Nanobody mutations against a Clostridiaceae DUF5655 domain-containing protein

Target sequence: MEKRVKESTDKTFNEQLESTSKKLRELYYSIRDYILALGDDVTENKLKLYSAFKKIKNIVCIEVKMKSIMLYLRLNPEEITLENGFTRDVSKIGHWGTGDLEITIKNPQDFEKAKEYIYKAYEIN

Starting nanobody, numbered sequentially along the chain: QVQLVESGGGLVQAGGSLRLSCAASGSVSSIIDMGWYRQAPGKERELVAAIHIGDGDTYYADSVKGRFTISRDNAKNTVYLQMNSLKPEDTAVYYCAADLYPRFGPYWGQGTQVTVSS

This is the structural model for those sequences.
Amino acid sequence: MEKRVKESTDKTFNEQLESTSKKLRELYYSIRDYILALGDDVTENKLKLYSAFKKIKNIVCIEVKMKSIMLYLRLNPEEITLENGFTRDVSKIGHWGTGDLEITIKNPQDFEKAKEYIYKAYEIN
Amino acid sequence: QVQLVESGGGLVQAGGSLRLSCAASGSVSSIIDMGWYRQAPGKERELVAAIHIGDGDTYYADSVKGRFTISRDNAKNTVYLQMNSLKPEDTAVYYCAADLYPRFGPYWGQGTQVTVSS
Repeated sequence: MEKRVKESTDKTFNEQLESTSKKLRELYYSIRDYILALGDDVTENKLKLYSAFKKIKNIVCIEVKMKSIMLYLRLNPEEITLENGFTRDVSKIGHWGTGDLEITIKNPQDFEKAKEYIYKAYEIN
Repeated sequence: QVQLVESGGGLVQAGGSLRLSCAASGSVSSIIDMGWYRQAPGKERELVAAIHIGDGDTYYADSVKGRFTISRDNAKNTVYLQMNSLKPEDTAVYYCAADLYPRFGPYWGQGTQVTVSS
């Protein structure tokens, strides 16, 4: 790690996942299992920097950070009552993957809250 | 883009204390998480402690729980690692890291050496 300037994209999604905490890694796999169980029509496409789950289009994209897991859902944030620190409208903000609703998951309780949004993204798309 | 500048490393006897600092500059409003990794010679870099900037929730590796404390001074965009009851096994280069929104990261500091002598 001697030259770190402007090489922020050299870690893959799997490398990021392995370098985070065990707790967060286990939470990621729980989230992945939930999404895949929504239906036989859901497939996972692992990209270099994030994981995407799709029916015809991406419905959930996932990025793993040191302390949090970021979900990007194919939902309209204008139809959602946003909660500071949990849900955020990212429709006008650049991010990897697709999806205009960002959800921040730090623990299993956040994941339980996120399930309604994940299911809705699956249902309406 | 952020830049991270660590300070506070050094040589200390076992049982002693050190406080590491990491000052962030640049796009600091985009920081989601900050934390400390360490790397001993011949070993993989490991996550030691982290803090979520939005709500201050923390994480600690099992090997440092009860001895290390991560904290944040929002006004100075600085995170600290208070290291108490240091052991020779804590000897490593300690790196500050930040995850940013959007995903360009983690950004790393240059590292600061911590050496714990018996």

All structures here are models, and every effect on binding was computed from them rather than measured.

1. Asp57Gln changed a CDR2 residue of the starting design, which had no reliable placement on the target from which to read contacts. Predicted binding was improved, and the variant became the incumbent. Gln57 lay against target Lys106 and hydrogen-bonded to target Asn107. The longer, neutral side chain may have reached a partner that aspartate could not, helping to settle the pose.

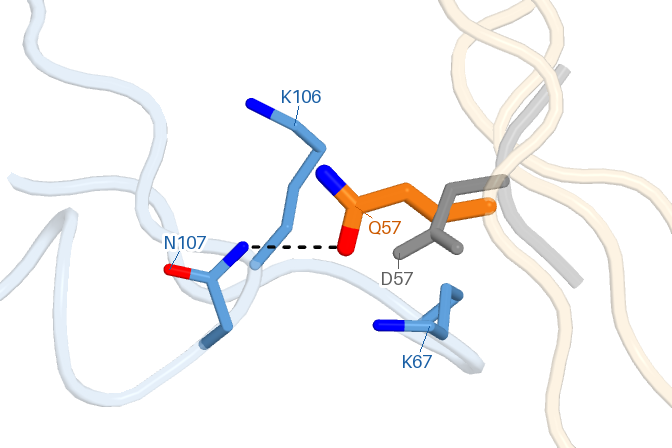
Asp57Gln near target Lys67, Lys106 and Asn107, with the old side chain gray, the new one orange and target residues blue, as in all close-ups. These views use one predicted model apiece and draw its polar contacts as dashes; the text counts only contacts that most of the models share.

2. Pro102Asp replaced a CDR3 proline that grazed target Trp96. The mutation was predicted to be strongly deleterious and was dropped. The variant could not be placed on the target with confidence. Proline restricts the backbone, so its removal may have loosened the loop with nothing gained in exchange in this sequence.

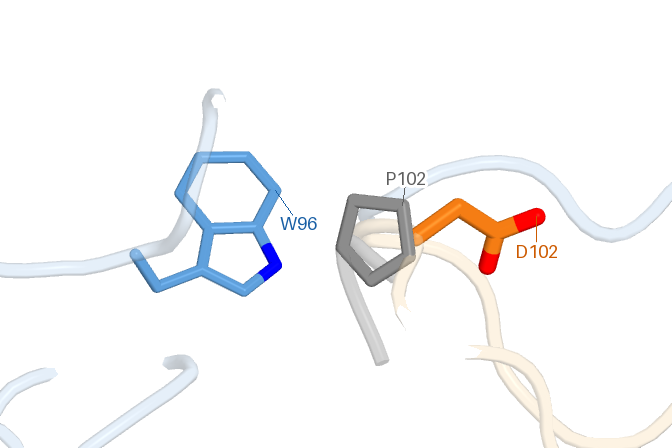
Pro102Asp beside target Trp96.

3. His52Tyr altered a CDR2 histidine that hydrogen-bonded to target Ser68 and rested against target Lys106. The change was computed to be highly unfavorable, so histidine stayed. No dependable complex emerged. Tyrosine is longer and carries its polar group farther out, which probably suited neither the space nor the bond to the serine.

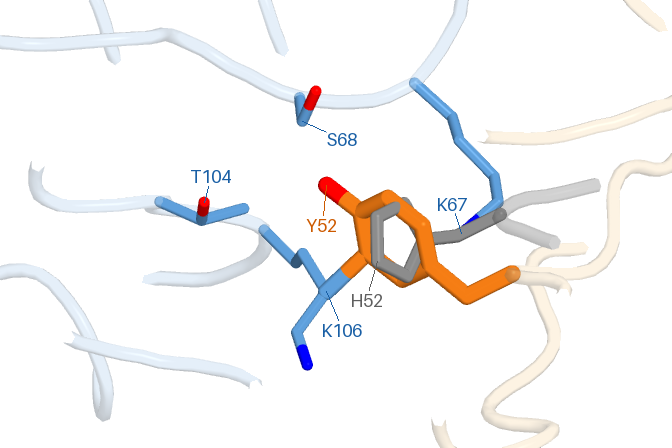
His52Tyr with target Lys67, Ser68, Thr104 and Lys106.

4. Arg103Leu exchanged a CDR3 arginine in light contact with target Glu63 and Lys65. Predicted binding was greatly reduced, and the incumbent stood. The binding mode became uncertain. A branched hydrocarbon may be a poor match for these charged neighbors, although the arginine's faint contacts hardly accounted for so large an effect.

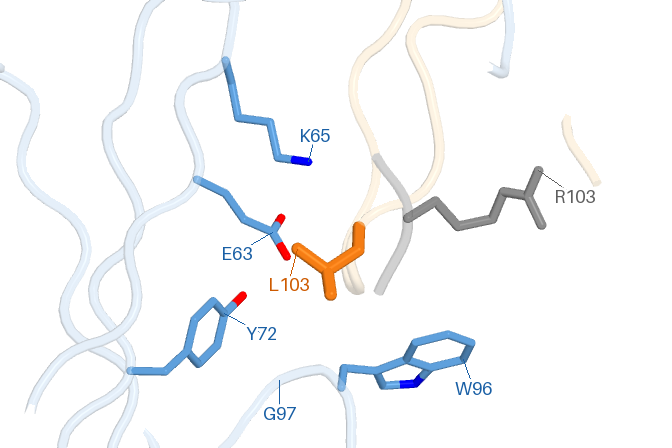
Arg103Leu, overlaid on the earlier design's pose, with target Glu63, Lys65, Tyr72, Trp96 and Gly97.

5. Thr58Glu introduced an acid at a CDR2 position that only brushed target Lys67. This was predicted to be strongly deleterious and was not kept. Despite the lysine nearby, the model gave no trustworthy pose. The contacts offered no explanation, though β-branched threonine may help to support the local strand.

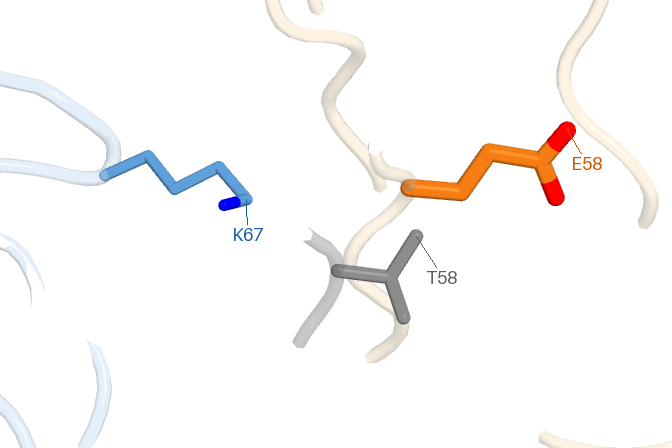
Thr58Glu next to target Lys67.

6. Ile32Leu swapped one isomer for another in CDR1, where the isoleucine sat against target Met70. The swap was computed to be very unfavorable, and isoleucine was retained. The nanobody no longer docked convincingly. Since size and hydrophobicity were essentially conserved, the position of the branch probably mattered, either for the fit to the methionine or for the shape of the loop.

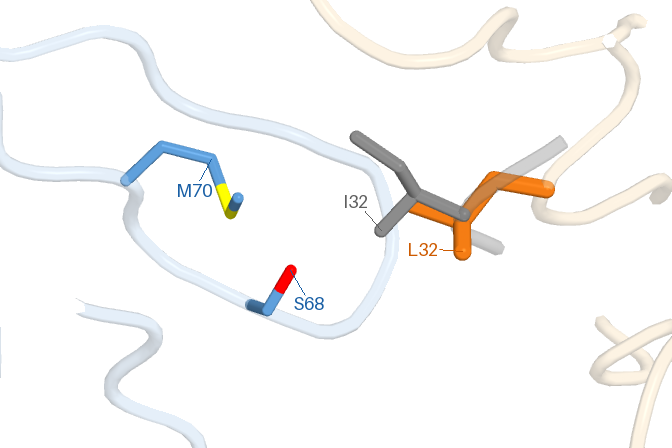
Ile32Leu with target Ser68 and Met70.

7. Pro102Asn returned to the CDR3 proline at the edge of target Trp96. Predicted binding was sharply reduced, leaving the incumbent in place. As in trial 2, no reliable pose was found. Since an acid and its neutral amide fared alike, the shared loss of proline's rigidity seemed a likelier cause than charge in this background.

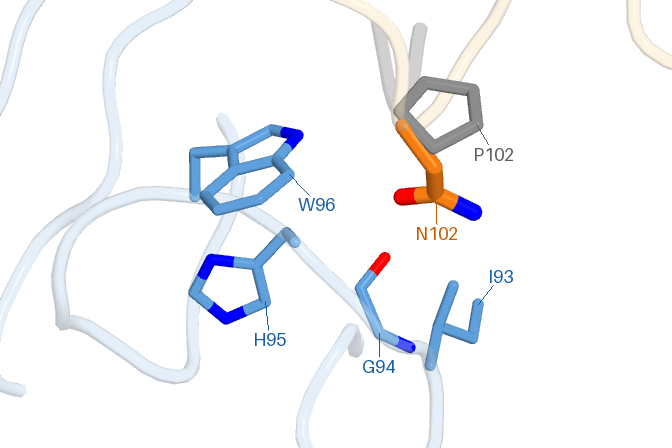
Pro102Asn near target Ile93, Gly94, His95 and Trp96.

8. Tyr101Arg replaced a CDR3 tyrosine that leaned on target Ile93. The mutation was predicted to be beneficial and joined Gln57 in the new incumbent. Arg101 formed a salt bridge with target Glu102 and lay along target Arg88. The ion pair apparently outweighed both the lost hydrophobic contact and the repulsion between the arginines, whose flat guanidinium groups can tolerate close approach.

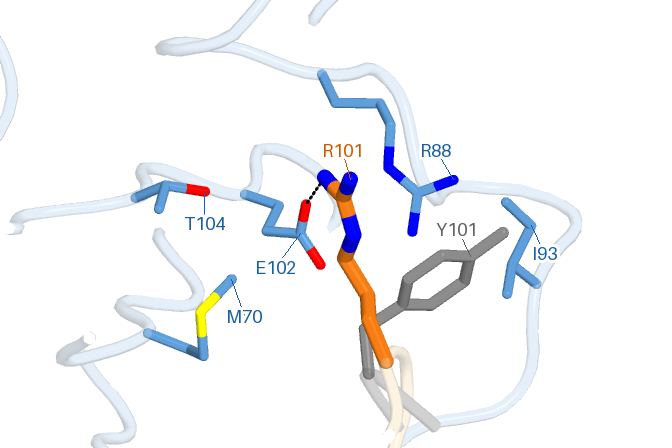
Tyr101Arg among target Met70, Arg88, Ile93, Glu102 and Thr104.

9. His52Tyr was tried again, now with Arg101 present; the histidine still hydrogen-bonded to target Ser68 and touched target Lys106. It was once more computed to be highly unfavorable and was discarded. The placement was again unreliable. The salt bridge in CDR3 evidently could not compensate for what was probably a local misfit in CDR2.

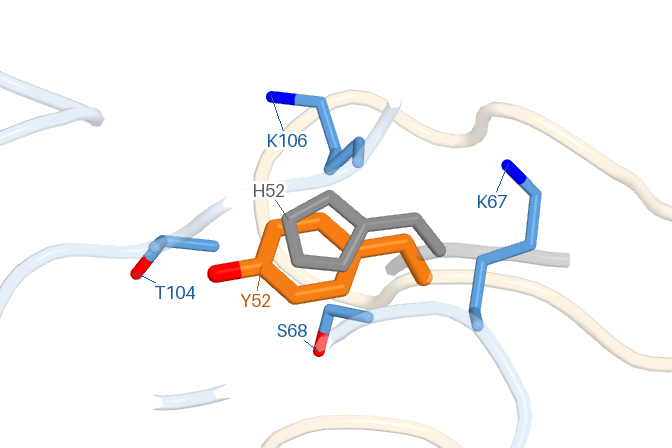
His52Tyr in the Arg101 background, with target Lys67, Ser68, Thr104 and Lys106.

10. Pro102Asp and Pro106Thr were made together in CDR3. Pro102 had been resting on target Ile93 and His95, while Pro106 skimmed target Ser8 and Thr9. Predicted binding was greatly improved, and the double mutant became the incumbent. Asp102 formed a salt bridge with target Arg88 and a backbone hydrogen bond to target Trp96, though it also came close to the like charge of target Glu102. Thr106 made a main-chain to main-chain hydrogen bond with target Thr9, and both touched and hydrogen-bonded to target Lys11. Elsewhere, binder Phe104 gained contact with target Arg4 and Asp10, and binder Tyr37 bonded to the backbone of target Ser19, while binder Ala97 left target Met66. Unlike proline, both new residues have a backbone NH, which may have helped the loop lie along the target. Neither mutation could be credited alone, and the contrast with trial 2 suggested that Asp102 depended on Arg101, Thr106 or both.

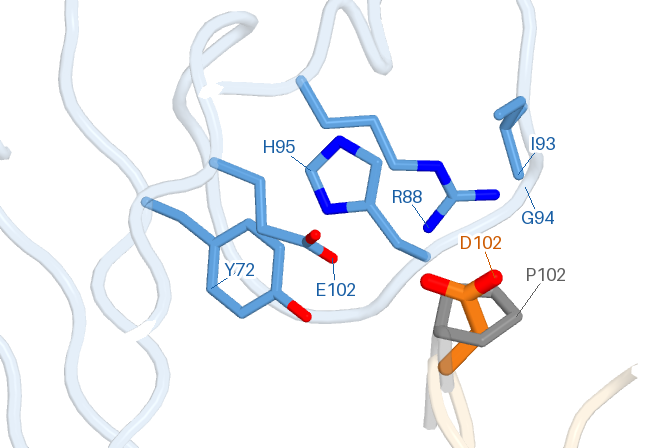
Pro102Asp with target Tyr72, Arg88, Ile93, Gly94, His95 and Glu102.

11. Asp99Glu lengthened a CDR3 acid that nestled against target Lys65 and Met66 and hydrogen-bonded to the backbone of the latter. The mutation was predicted to be deleterious, so aspartate remained. Glu99 kept those interactions and added a hydrogen bond to target Gln16, and binder Ile32 reached target Lys65. However, binder Tyr37 lost target Met66, and binder Phe104 lost target Arg4 and Asp10. Accommodating the extra methylene may have disturbed the surrounding fit.

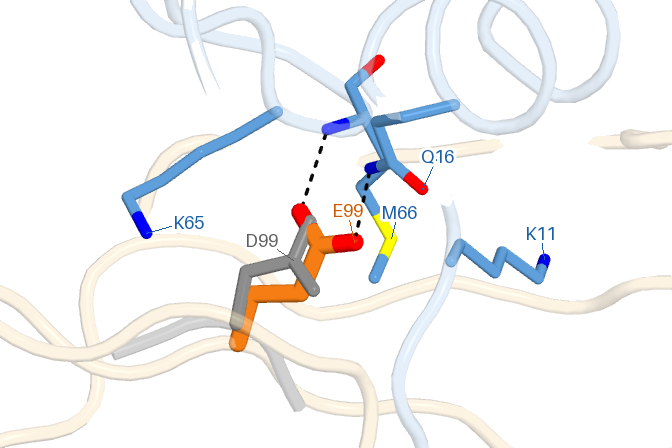
Asp99Glu with target Lys11, Gln16, Lys65 and Met66.

12. Thr106Val put a methyl in place of the hydroxyl of a residue that hydrogen-bonded to target Lys11 and paired its backbone with that of target Thr9. Predicted binding was reduced, and threonine was kept. Val106 preserved the backbone pairing and still touched the lysine, but the hydrogen bond to it vanished, as did the contact between binder Phe104 and target Asp10. Because the two side chains are so alike in shape, the hydroxyl was the likely difference.

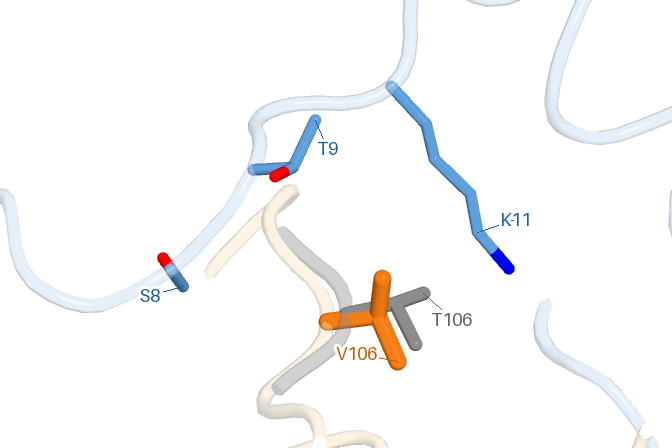
Thr106Val beside target Ser8, Thr9 and Lys11.

13. Asp99Asn neutralized the aspartate that lay against target Lys65 and Met66 and bonded to the methionine's backbone. The result was computed to be highly unfavorable, and the incumbent was unchanged. No credible pose remained. Asparagine is nearly the same size, which pointed to a role for the carboxylate, perhaps as a hydrogen-bond acceptor or as a counterweight to nearby target lysines.

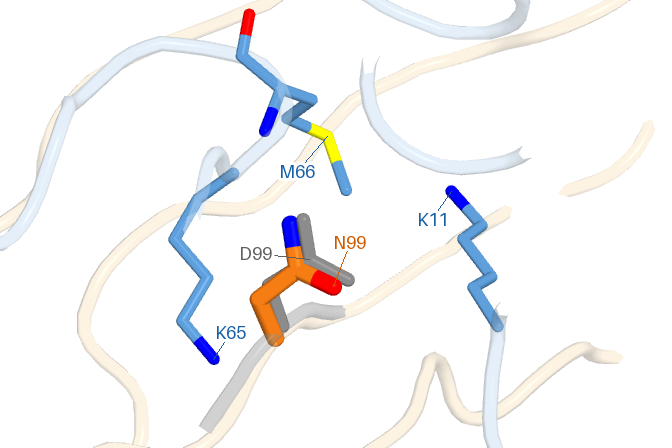
Asp99Asn, overlaid on the earlier design's pose, with target Lys11, Lys65 and Met66.

14. Arg101Asp reversed the charge of a residue that touched target Arg88 and formed a salt bridge with target Glu102. The reversal was predicted to be strongly deleterious and was rejected. Asp101 made a salt bridge and a backbone hydrogen bond with target Arg88, but the pose shifted. Binder Ile32 lost target Met70, and binder Asp33 lost its contact with target Met66 and its bond to the backbone of target Lys67. Binder Tyr37 gained a bond to target Gln16, while binder Arg45 pressed against the similarly charged target Lys11. The new ion pair seemed to have come at the expense of the CDR1 contacts.

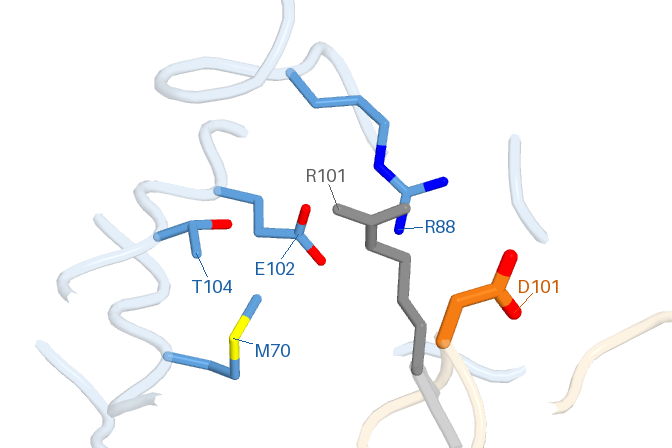
Arg101Asp with target Met70, Arg88, Glu102 and Thr104.

15. Asp99Thr placed a neutral, branched residue at the position adjoining target Lys65 and Met66. Predicted binding was much reduced, and the mutation was set aside. Thr99 touched both residues but lacked the hydrogen bond to the methionine's backbone. Binder Asp33 picked up such a bond and binder Arg101 gained a backbone bond with target Tyr72, yet binder Phe104 lost target Arg4 and Asp10, and binder Thr106 lost its bond to target Lys11. Together, the substitutions at position 99 suggested that charge mattered most and length also counted.

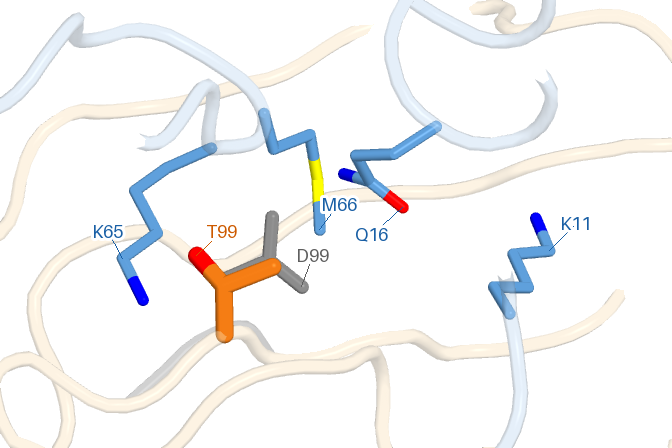
Asp99Thr with target Lys11, Gln16, Lys65 and Met66.

16. Met34Phe in CDR1 was combined with Ile51Gln in CDR2, at positions that made only glancing contact with target Met66 and Lys67, respectively. The pair was computed to be very unfavorable, and neither was adopted. The new residues stayed just as peripheral. Binder His52 gained contact with target Lys67 and binder Ala97 with target Met66, but binder Phe104 lost target Arg4, and binder Thr106 lost its bond to target Lys11. Both mutated positions usually face a nanobody's core, so added bulk or buried polarity may have unsettled the loops; their effects could not be separated.

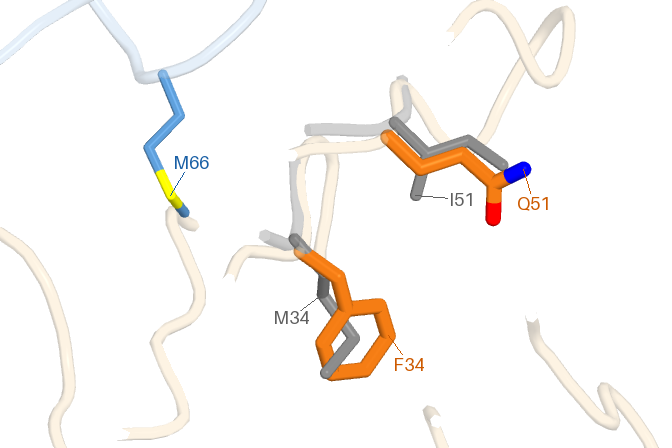
Met34Phe and Ile51Gln, with target Met66.

17. Asp102Leu removed the binder acid that formed a salt bridge with target Arg88 and a backbone hydrogen bond with target Trp96. It was predicted to be deleterious, and aspartate was retained. Leu102 settled against target Tyr72 and Ile93 but made neither polar interaction. Binder Tyr37 also lost target Met66, and binder Phe104 lost target Arg4 and Asp10. Hydrophobic contact apparently made up for only part of what the aspartate had supplied.

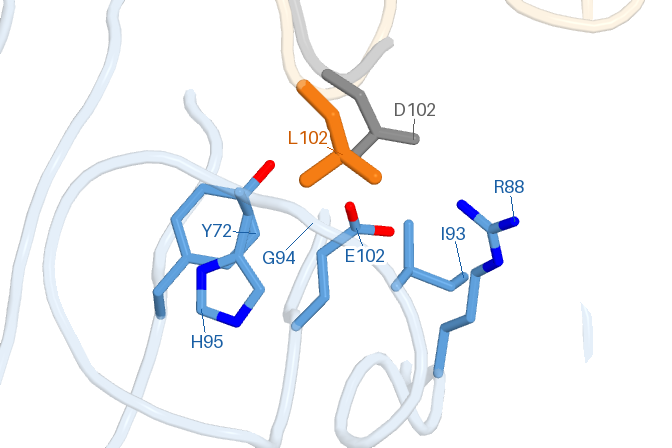
Asp102Leu with target Tyr72, Arg88, Ile93, Gly94, His95 and Glu102.

18. Ile51Gly deleted a CDR2 side chain at a position in marginal contact with target Lys67. Predicted binding was greatly reduced, so isoleucine stayed. Gly51 remained just within reach of the lysine, while binder Tyr37 parted from target Met66, and binder Phe104 from target Arg4 and Asp10. These distant losses suggested a structural role for the isoleucine, consistent with trial 16.

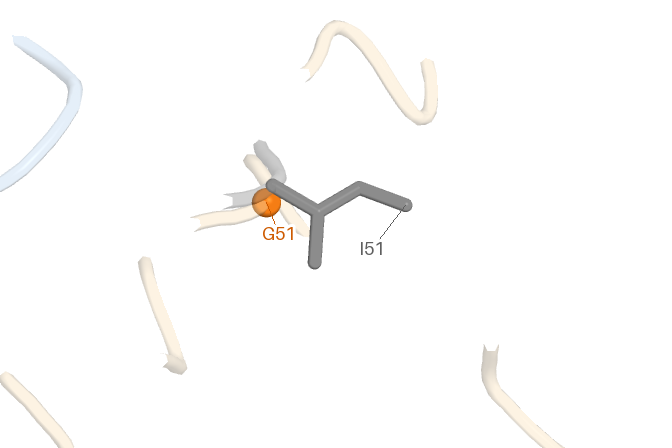
Ile51Gly, with no target residue close enough to be drawn.

The best design was the incumbent from trial 10, carrying Asp57Gln, Tyr101Arg, Pro102Asp and Pro106Thr. Its predicted binding was greatly improved over the start, and its interface was modelled with confidence.

Final sequence: QVQLVESGGGLVQAGGSLRLSCAASGSVSSIIDMGWYRQAPGKERELVAAIHIGDGQTYYADSVKGRFTISRDNAKNTVYLQMNSLKPEDTAVYYCAADLRDRFGTYWGQGTQVTVSS

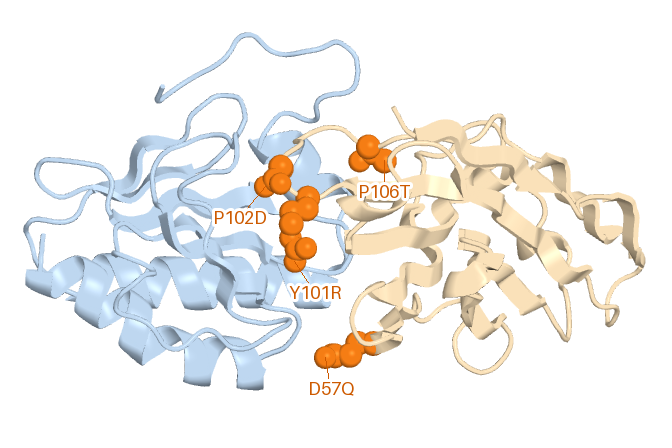
The whole final complex, with the target pale blue, the binder pale orange and side chains that differ from the start as orange spheres.

For this target, the predictions favored a CDR3 with precisely placed polar groups. Binder Arg101 and Asp102 complemented the neighboring target Glu102 and Arg88, respectively. Position 99 called for a short acid beside target Lys65 and Met66, and position 106 for a hydroxyl near target Lys11 and a backbone able to pair with target Thr9. Binder Phe104, never mutated, supplied aromatic bulk against target Arg4, Asp10, Leu49, Tyr50, Glu63 and Trp96, and its contacts with the first two often slipped in less favorable variants.

Outside CDR3, the predictions favored binder Ile32 against target Met70, His52 against target Lys106, and Gln57 reaching target Asn107. Binder Asp33, Tyr37, Leu47 and Ala50 gathered around target Met66, and binder Asp55 formed a salt bridge with target Lys106, though none of these was varied. The computed results argued against neutralizing or lengthening binder Asp99, reversing the charge at 101, putting aliphatic residues at 102, 103 or 106, or enlarging His52 to tyrosine. They also favored leaving binder Ile51 and Thr58 alone despite their slight contacts, and introducing Asp102 only in the company of Arg101 and Thr106.